A threonine on one helix of this lysozyme sits where both helices of a 63-residue minibinder meet the target, offering a hydroxyl for hydrogen bonding and a methyl for packing. All structures and binding effects described here are computed, not measured.

Target sequence: MSLKQLKITKHLSELSSEQIRELQLLLNNCGYALIVDGILGDRTTKAFNSFKKQNYLEHPNLIGKTTIKKLLQFKPKQRQVNQAGMELIKEFEVFRRNAYLCPAGVPTIGYGNTFYPDGRKVKLGDTISHSEAEELFKITVDTFAKECDRLITVPVNDNQFSALVSFTFNVGVTAFRGSTLLRVLNQGNYQEAANQLLRWNRAGNRILEGLKRRRKAEKKLFLS

Starting binder: MFTLEERQELAFKMSDFYKQLSHFIIALRGGAPIEDLDQKFSFVLVAGAAARRYYEEIRRRNS

Co-folded model of the target and the binder:
């Protein structure tokens, strides 16, 4: 039975492992950094009671409809790629300072950009400065981060999030959305999600060493 | 005329559709198993549909 369906006030010790997992997820939306393991430990108990105190809720260790309603009012801040993630993506993505034609015949620069941040179209003959390149890179990464943030429904730390954005940058949003990786991640199986990264290393029947190296680096970041 | 935001979002969706199509073509030419081709083909269809729905939406807004 979900915490959202709780009809009577209970002591935290009366909650099932699944209900404790739900509580840990809800507290993480409020800014706590709990391991979502379904185990009622000191960190979970302290976070819960801190949440109640900060929100003027009485009766430590008791959870009822009022506390659940308050927990549900909090949404996490949009997650962002950290510096380790930015460097990982840069290691594996080709940056083009000079405009070129993409395979579709569209003038392209940077990391696959056809427009500058101000809305101007890229033209053949264009070059970008280092600072312009960093700005375009940040904007491109933020676009993928927004999509990943919407798709990931479980708590992830900055390293986990950044690894998944690097992956999505490479395979595209639709492939990430449809992946077994995302499915098992959203079920709370972080180790299997990390293992799923390693499966994305082929072009046709061939394993590509560049993809293999990238997936290993992404898994390493994810588990860091 | 489509707004800047609409053009950027459509371009993003069209770029994702292109990427999924490219993955399918590479897999097909590389002799991938039918199971893998089926998965990749579904990604092409999903990405294409998302781009089409968005194009139709912004077309209506600007007609």
């Amino acid at each position: 039975m979900s915490l959202k369906q709780l009809k009577i006030t209970k002591h935290l010790s009366e909650l099932s492992s699944e209900q404790i997992r739900e509580l840990q997820l809800l507290l993480n939306n409020c800014g706590y950094a709990l391991i979502v393991d379904g185990i009622l430990g000191d960190r979970t108990t302290k976070a819960f009671n801190s949440f109640k105190k900060q929100n003027y809720l009485e009766h430590p260790n008791l959870i009822g409809k009022t506390t659940i309603k308050k927990l549900l009012q909090f949404k996490p801040k949009q997650r962002q790629v950290n510096q380790a993630g930015m460097e990982l993506i840069k290691e594996f993505e080709v940056f083009r300072r000079n405009a070129y034609l993409c395979p579709a015949g569209v003038p392209t620069i940077g990391y696959g950009n056809t427009f500058y941040p101000d809305g101007r179209k890229v033209k053949l003959g264009d070059t970008i400065s280092h600072s312009e390149a960093e700005e375009l890179f940040k904007i491109t990464v933020d676009t993928f981060a927004k999509e990943c943030d919407r798709l990931i429904t479980v708590p992830v730390n900055d390293n986990q999030f950044s690894a998944l954005v690097s992956f999505t940058f490479n395979v595209g949003v639709t492939a990430f959305r449809g992946s077994t990786l995302l499915r098992v991640l959203n079920q709370g199986n972080y180790q299997e999600a990390a293992n799923q990264l390693l499966r994305w290393n082929r072009a046709g029947n061939r394993i590509l060493e560049g993809l293999k190296r990238r997936r290993k680096a992404e898994k390493k970041l994810f588990l860091s | 005329m489509f707004t800047l935001e609409e053009r950027q979002e459509l371009a993003f969706k069209m770029s994702d559709f292109y990427k999924q199509l490219s993955h399918f073509i590479i897999a097909l030419r590389g002799g991938a198993p039918i199971e893998d081709l089926d998965q990749k083909f579904s990604f092409v269809l999903v990405a294409g549909a998302a781009a089409r729905r968005y194009y139709e939406e912004i077309r209506r807004r600007n007609s």

That threonine is the target's T174. The binder's D16 and Q20 reach it from helix 1, and F43, V46 and A47 from helix 2. Each step edits the current lead, initially the starting binder.

## Step 1: Along helix 1

What happens with Q20→Y, I26→H and G30→R together?

Result: The design ranks far lower, with no reliable placement on the target. Originally, Q20 and G30 hydrogen-bond to the target's backbone at V171 and N205, while I26 rests against A203. The bulkier replacements may not fit, but their effects cannot be separated.

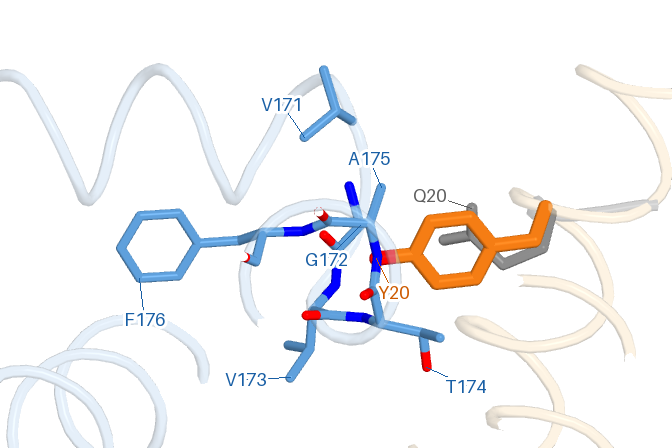
Q20→Y overlaid on the earlier pose, with the old side chain gray, the new one orange and target residues V171 to F176 blue. Only one of the repeated predictions is pictured each time, with dashes for its possible hydrogen bonds; some don't hold up in repeat predictions, and the text doesn't count them.

## Step 2: Exchanging rings

How do the aromatic swaps F12→H and Y18→F fare?

Result: The modelled interface deteriorates sharply, and the pose becomes uncertain. F12 normally lies against the target's T143, F144, E147 and V173, and Y18 against P103. Histidine may be too polar for that largely greasy first patch, though the lost tyrosine hydroxyl could also matter.

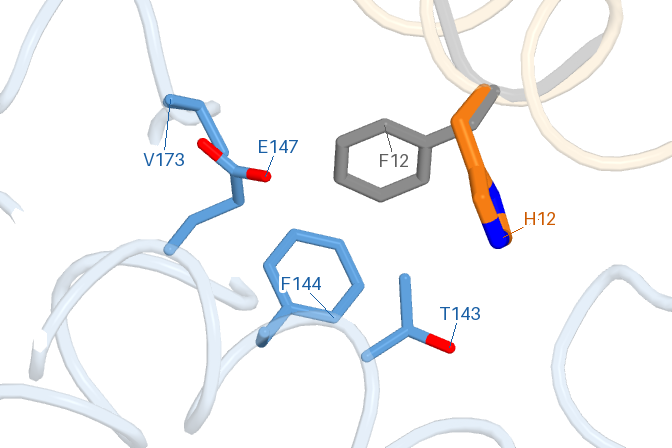
F12→H overlaid on the earlier pose, beside target T143, F144, E147 and V173.

## Step 3: The end of helix 1

What does G30→T do alone?

Result: It ranks higher and becomes the current lead. Like glycine, T30 hydrogen-bonds to the backbone of target N205, while the binder's G31 loses its bond to that residue. These contacts do not explain the gain.

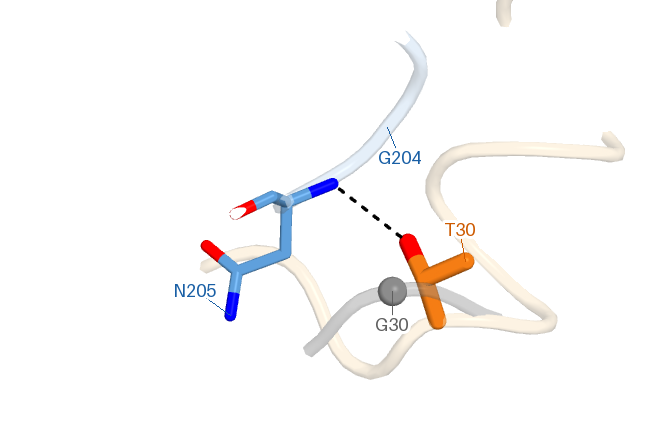
G30→T beside target G204 and N205.

## Step 4: Small side chains

What follows from S15→A in helix 1 and A50→T in helix 2?

Result: The modelled interface improves, and both edits are kept. Neither position had a steady contact; now A15 grazes target T114 and T50 grazes R177. The binder's Q8 also settles against target P117. Alanine's preference for helices may help, but neither edit is tested alone.

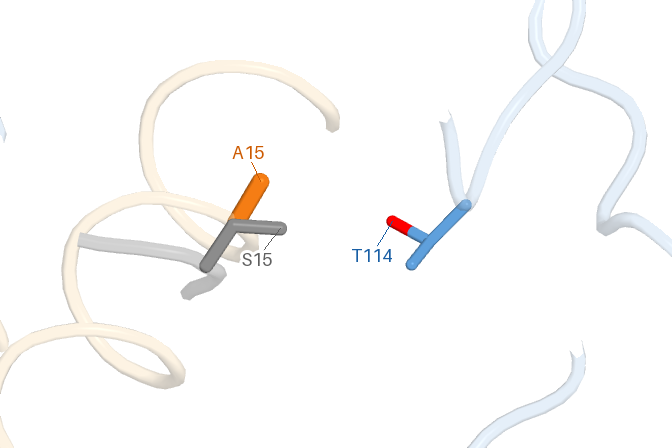
S15→A beside target T114.

## Step 5: An amide and a branch

Where do Y18→N and F43→I leave the design?

Result: It ranks lower. Y18 had packed against target A104 and V106 and bonded to the A104 backbone; N18 finds no lasting partner. I43 keeps target T174 but gives up A175 and G178, and the binder's Q8 and Q20 lose packing too. The smaller side chains probably lack the rings' reach.

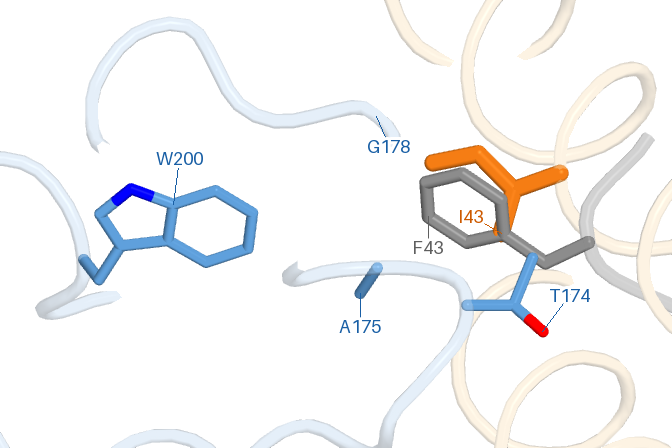
F43→I beside target T174, A175, G178 and W200.

## Step 6: Redistributing bulk

And if F12→S, A27→I and F43→L come together?

Result: The ranking falls steeply, and no dependable pose emerges. Serine removes the ring covering target F144 and V173, leucine replaces the one over T174, and isoleucine adds bulk where A27 just brushes target G204. Lost aromatic packing is a plausible cause.

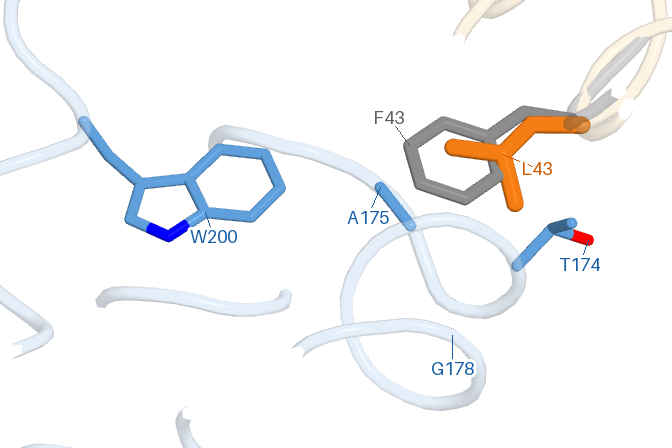
F43→L overlaid on the earlier pose, beside target T174, A175, G178 and W200.

## Step 7: Proline, glutamine, serine

How does helix 1 respond to F12→P, K19→Q and A27→S?

Result: This variant ranks far lower and cannot be placed with confidence. Proline removes the F12 ring and tends to disrupt helices. Replacing K19 may also cost its bond to the target's N170 backbone and its packing on V171 and G172.

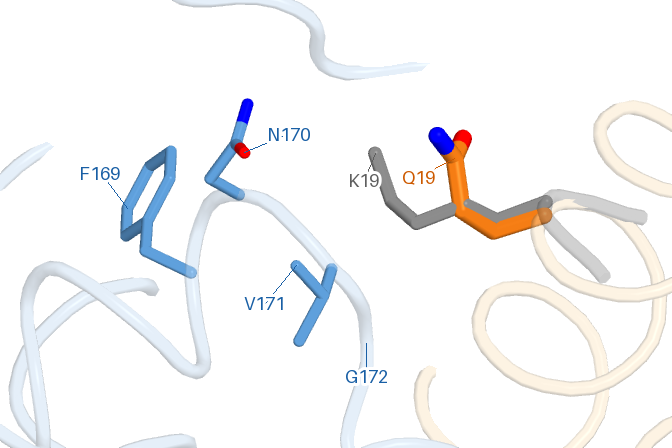
K19→Q overlaid on the earlier pose, beside target F169 to G172.

## Step 8: Near the amino terminus

What is the effect of R7→T?

Result: The ranking is essentially unchanged, and the current lead stays. R7 hydrogen-bonds to the backbone of target D118, whereas T7 makes no steady contact. That bond apparently contributes little, perhaps because water can replace it.

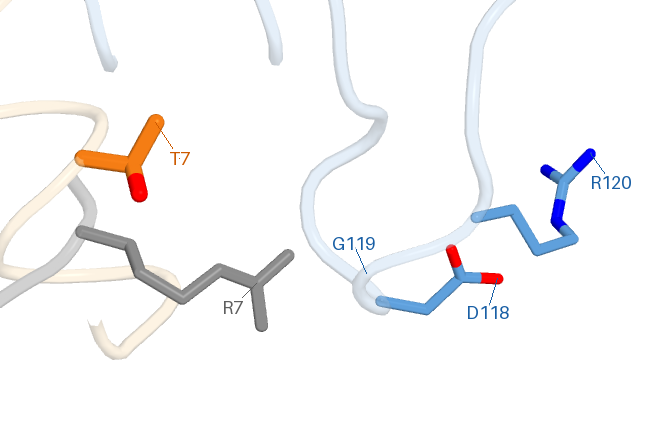
R7→T beside target D118, G119 and R120.

## Step 9: Acid to alcohol

How does D16→S compare?

Result: The modelled interface deteriorates severely, leaving no trustworthy pose. D16 hydrogen-bonds to the target's backbone at V173 and T174, and to the T174 side chain. Serine, shorter and uncharged, probably cannot span these partners as a carboxylate does.

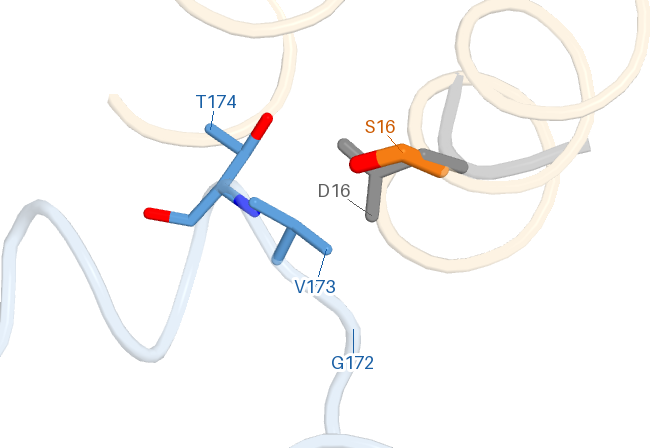
D16→S overlaid on the earlier pose, beside target G172, V173 and T174.

## Step 10: One edit per helix

What comes of pairing H23→Y with F43→L?

Result: The pair ranks far lower. Y23 keeps histidine's contact with target V171 and adds a bond to the N170 backbone. The binder's K19 gains a bond to target F169 but leaves G172, and L43 loses target G178. The new hydrogen bonds seemingly cannot offset lost packing or the bulk of tyrosine.

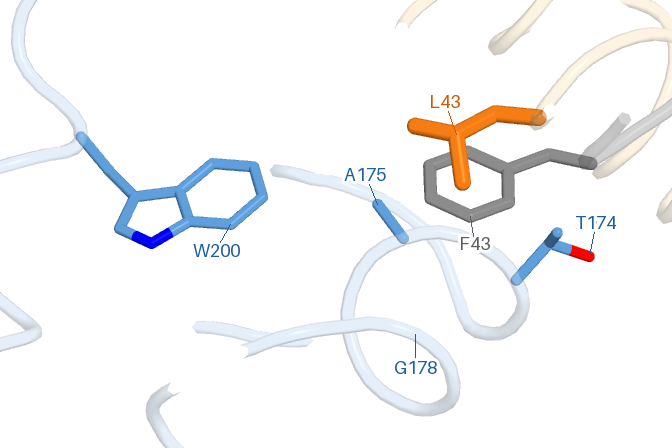
F43→L beside target T174, A175, G178 and W200.

## Step 11: Along helix 2

What about F43→W with E56→R?

Result: The design ranks higher, and both edits carry forward. W43 retains target T174, A175 and G178 and reaches W200, while position 56 has no steady contact before or after. The binder's T30 gains packing on N205, and its K19 loses G172. The broader ring is a tempting explanation, but the charge reversal could also contribute.

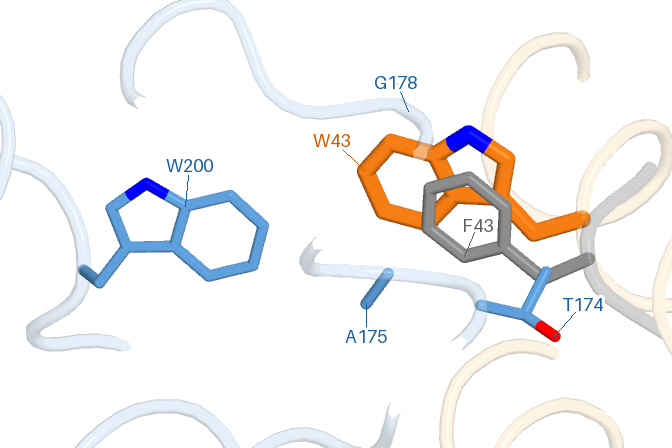
F43→W beside target T174, A175, G178 and W200.

## Step 12: Glycine, glutamate, threonine

Which way do T30→G, Q39→E and V46→T move the design?

Result: The modelled interface improves, giving a new current lead. G30 bonds backbone to backbone with target N205, T46 rests on T174 as valine did, and position 39 still has no steady partner. The binder's Y18 gains packing on V106 and T114, its K19 trades the N170 bond for contact with G172, and its W43 leaves G178. Since threonine outranks glycine in step 3, the reversal itself need not be the cause.

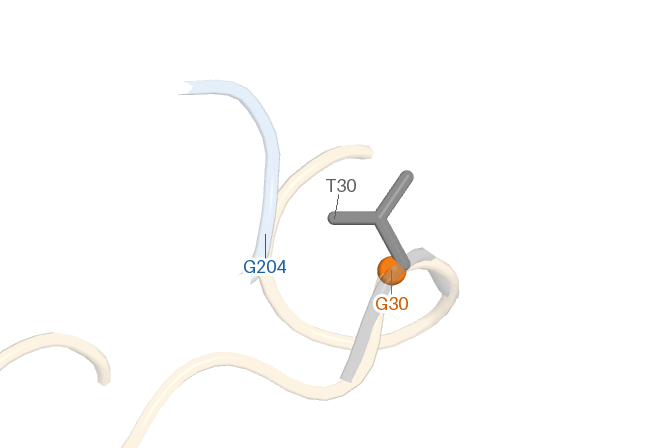
T30→G beside target G204, with the old binder overlaid on the new pose.

## Step 13: Charge and size

What do Y18→E, A27→H and A47→V produce?

Result: The design ranks much lower, with its placement unresolved. Y18 lies against the target's V106, T114, F115 and K121, a largely uncharged surface that probably suits a ring better than glutamate. Enlarging the alanines beside target G204 and T174 may also cause crowding.

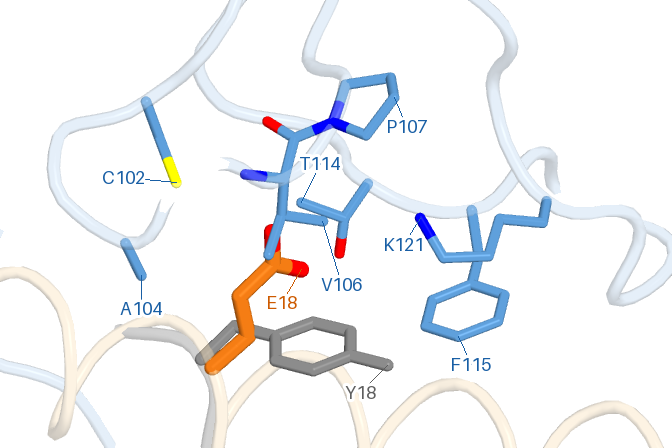
Y18→E overlaid on the earlier pose, with target residues including V106, T114, F115 and K121.

## Step 14: Leucine to glutamate

How does L21→E, in helix 1, turn out?

Result: It ranks far lower. Leucine touches target A104, but glutamate holds no steady contact. The binder's Y18 loses T114 and its K19 loses F169 and G172, although K19 and H23 gain bonds to the target's backbone. A charge beside nonpolar A104 may shift the helix.

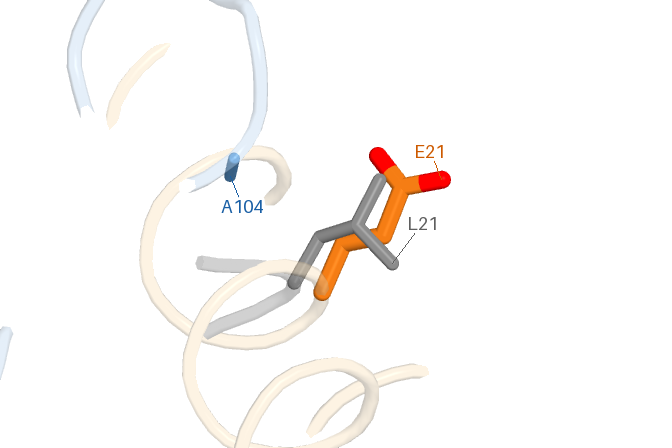
L21→E beside target A104.

## Step 15: Adjacent positions

What happens when A15→K accompanies D16→H?

Result: The modelled interface deteriorates greatly, and no convincing pose remains. A15 sits against target F115, where lysine may lack room. Histidine probably cannot reproduce the aspartate's bonds to target V173 and T174, consistent with step 9.

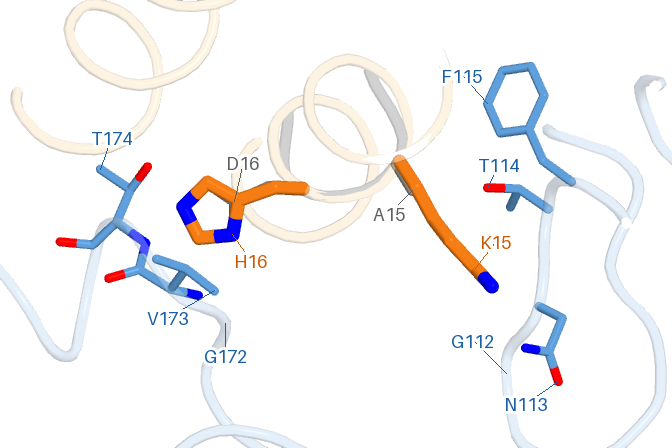
D16→H and A15→K overlaid on the earlier pose, beside target G112 to F115 and G172 to T174.

## Step 16: Ring size

What does W43→F do by itself?

Result: The ranking holds about level, so W43 stays. Phenylalanine now covers the same target residues, T174, A175 and W200, plus G178. Either ring serves here, which cautions against crediting tryptophan for step 11.

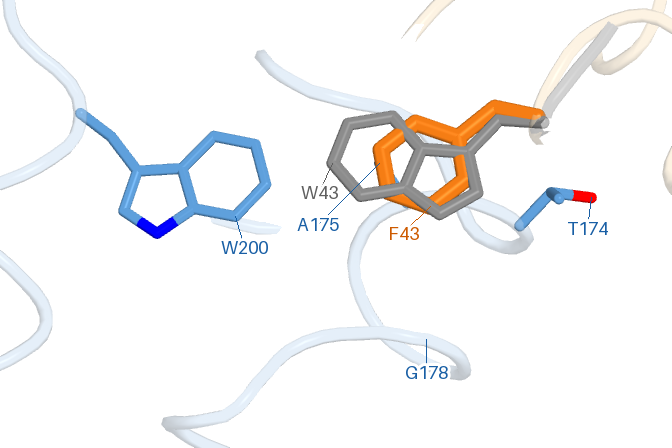
W43→F beside target T174, A175, G178 and W200.

## What the target wants

The best design comes from step 12 and ranks far above the start, with a confidently predicted interface. It carries S15→A, Q39→E, F43→W, V46→T, A50→T and E56→R.

Final binder: MFTLEERQELAFKMADFYKQLSHFIIALRGGAPIEDLDEKFSWVLTAGATARRYYREIRRRNS

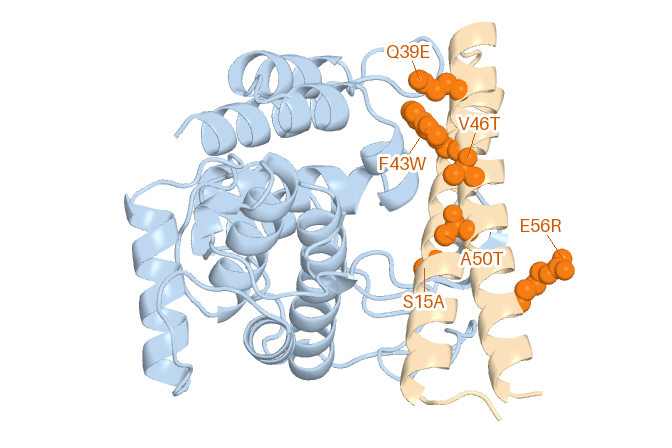
The final complex, with the target pale blue, the binder pale orange and side chains that differ from the start as orange spheres.

The predictions favor an aspartate at binder position 16, bonded to target V173 and T174, and a nonpolar leucine at 21 against A104; single edits support both. Combined edits suggest keeping aromatic rings at 12, against target F144 and V173, and at 18, against V106 and F115. Position 43 takes phenylalanine or tryptophan over target T174, A175 and W200. Alanine suits 15, and either glycine or threonine at 30 bonds to target N205.

The predictions disfavor replacing D16 or placing an acid at 21 and, less certainly, branched aliphatic residues at 43 or extra bulk at 15, 20, 23, 27 and 47. An added hydrogen bond is no guarantee of stronger predicted binding when nearby packing is lost.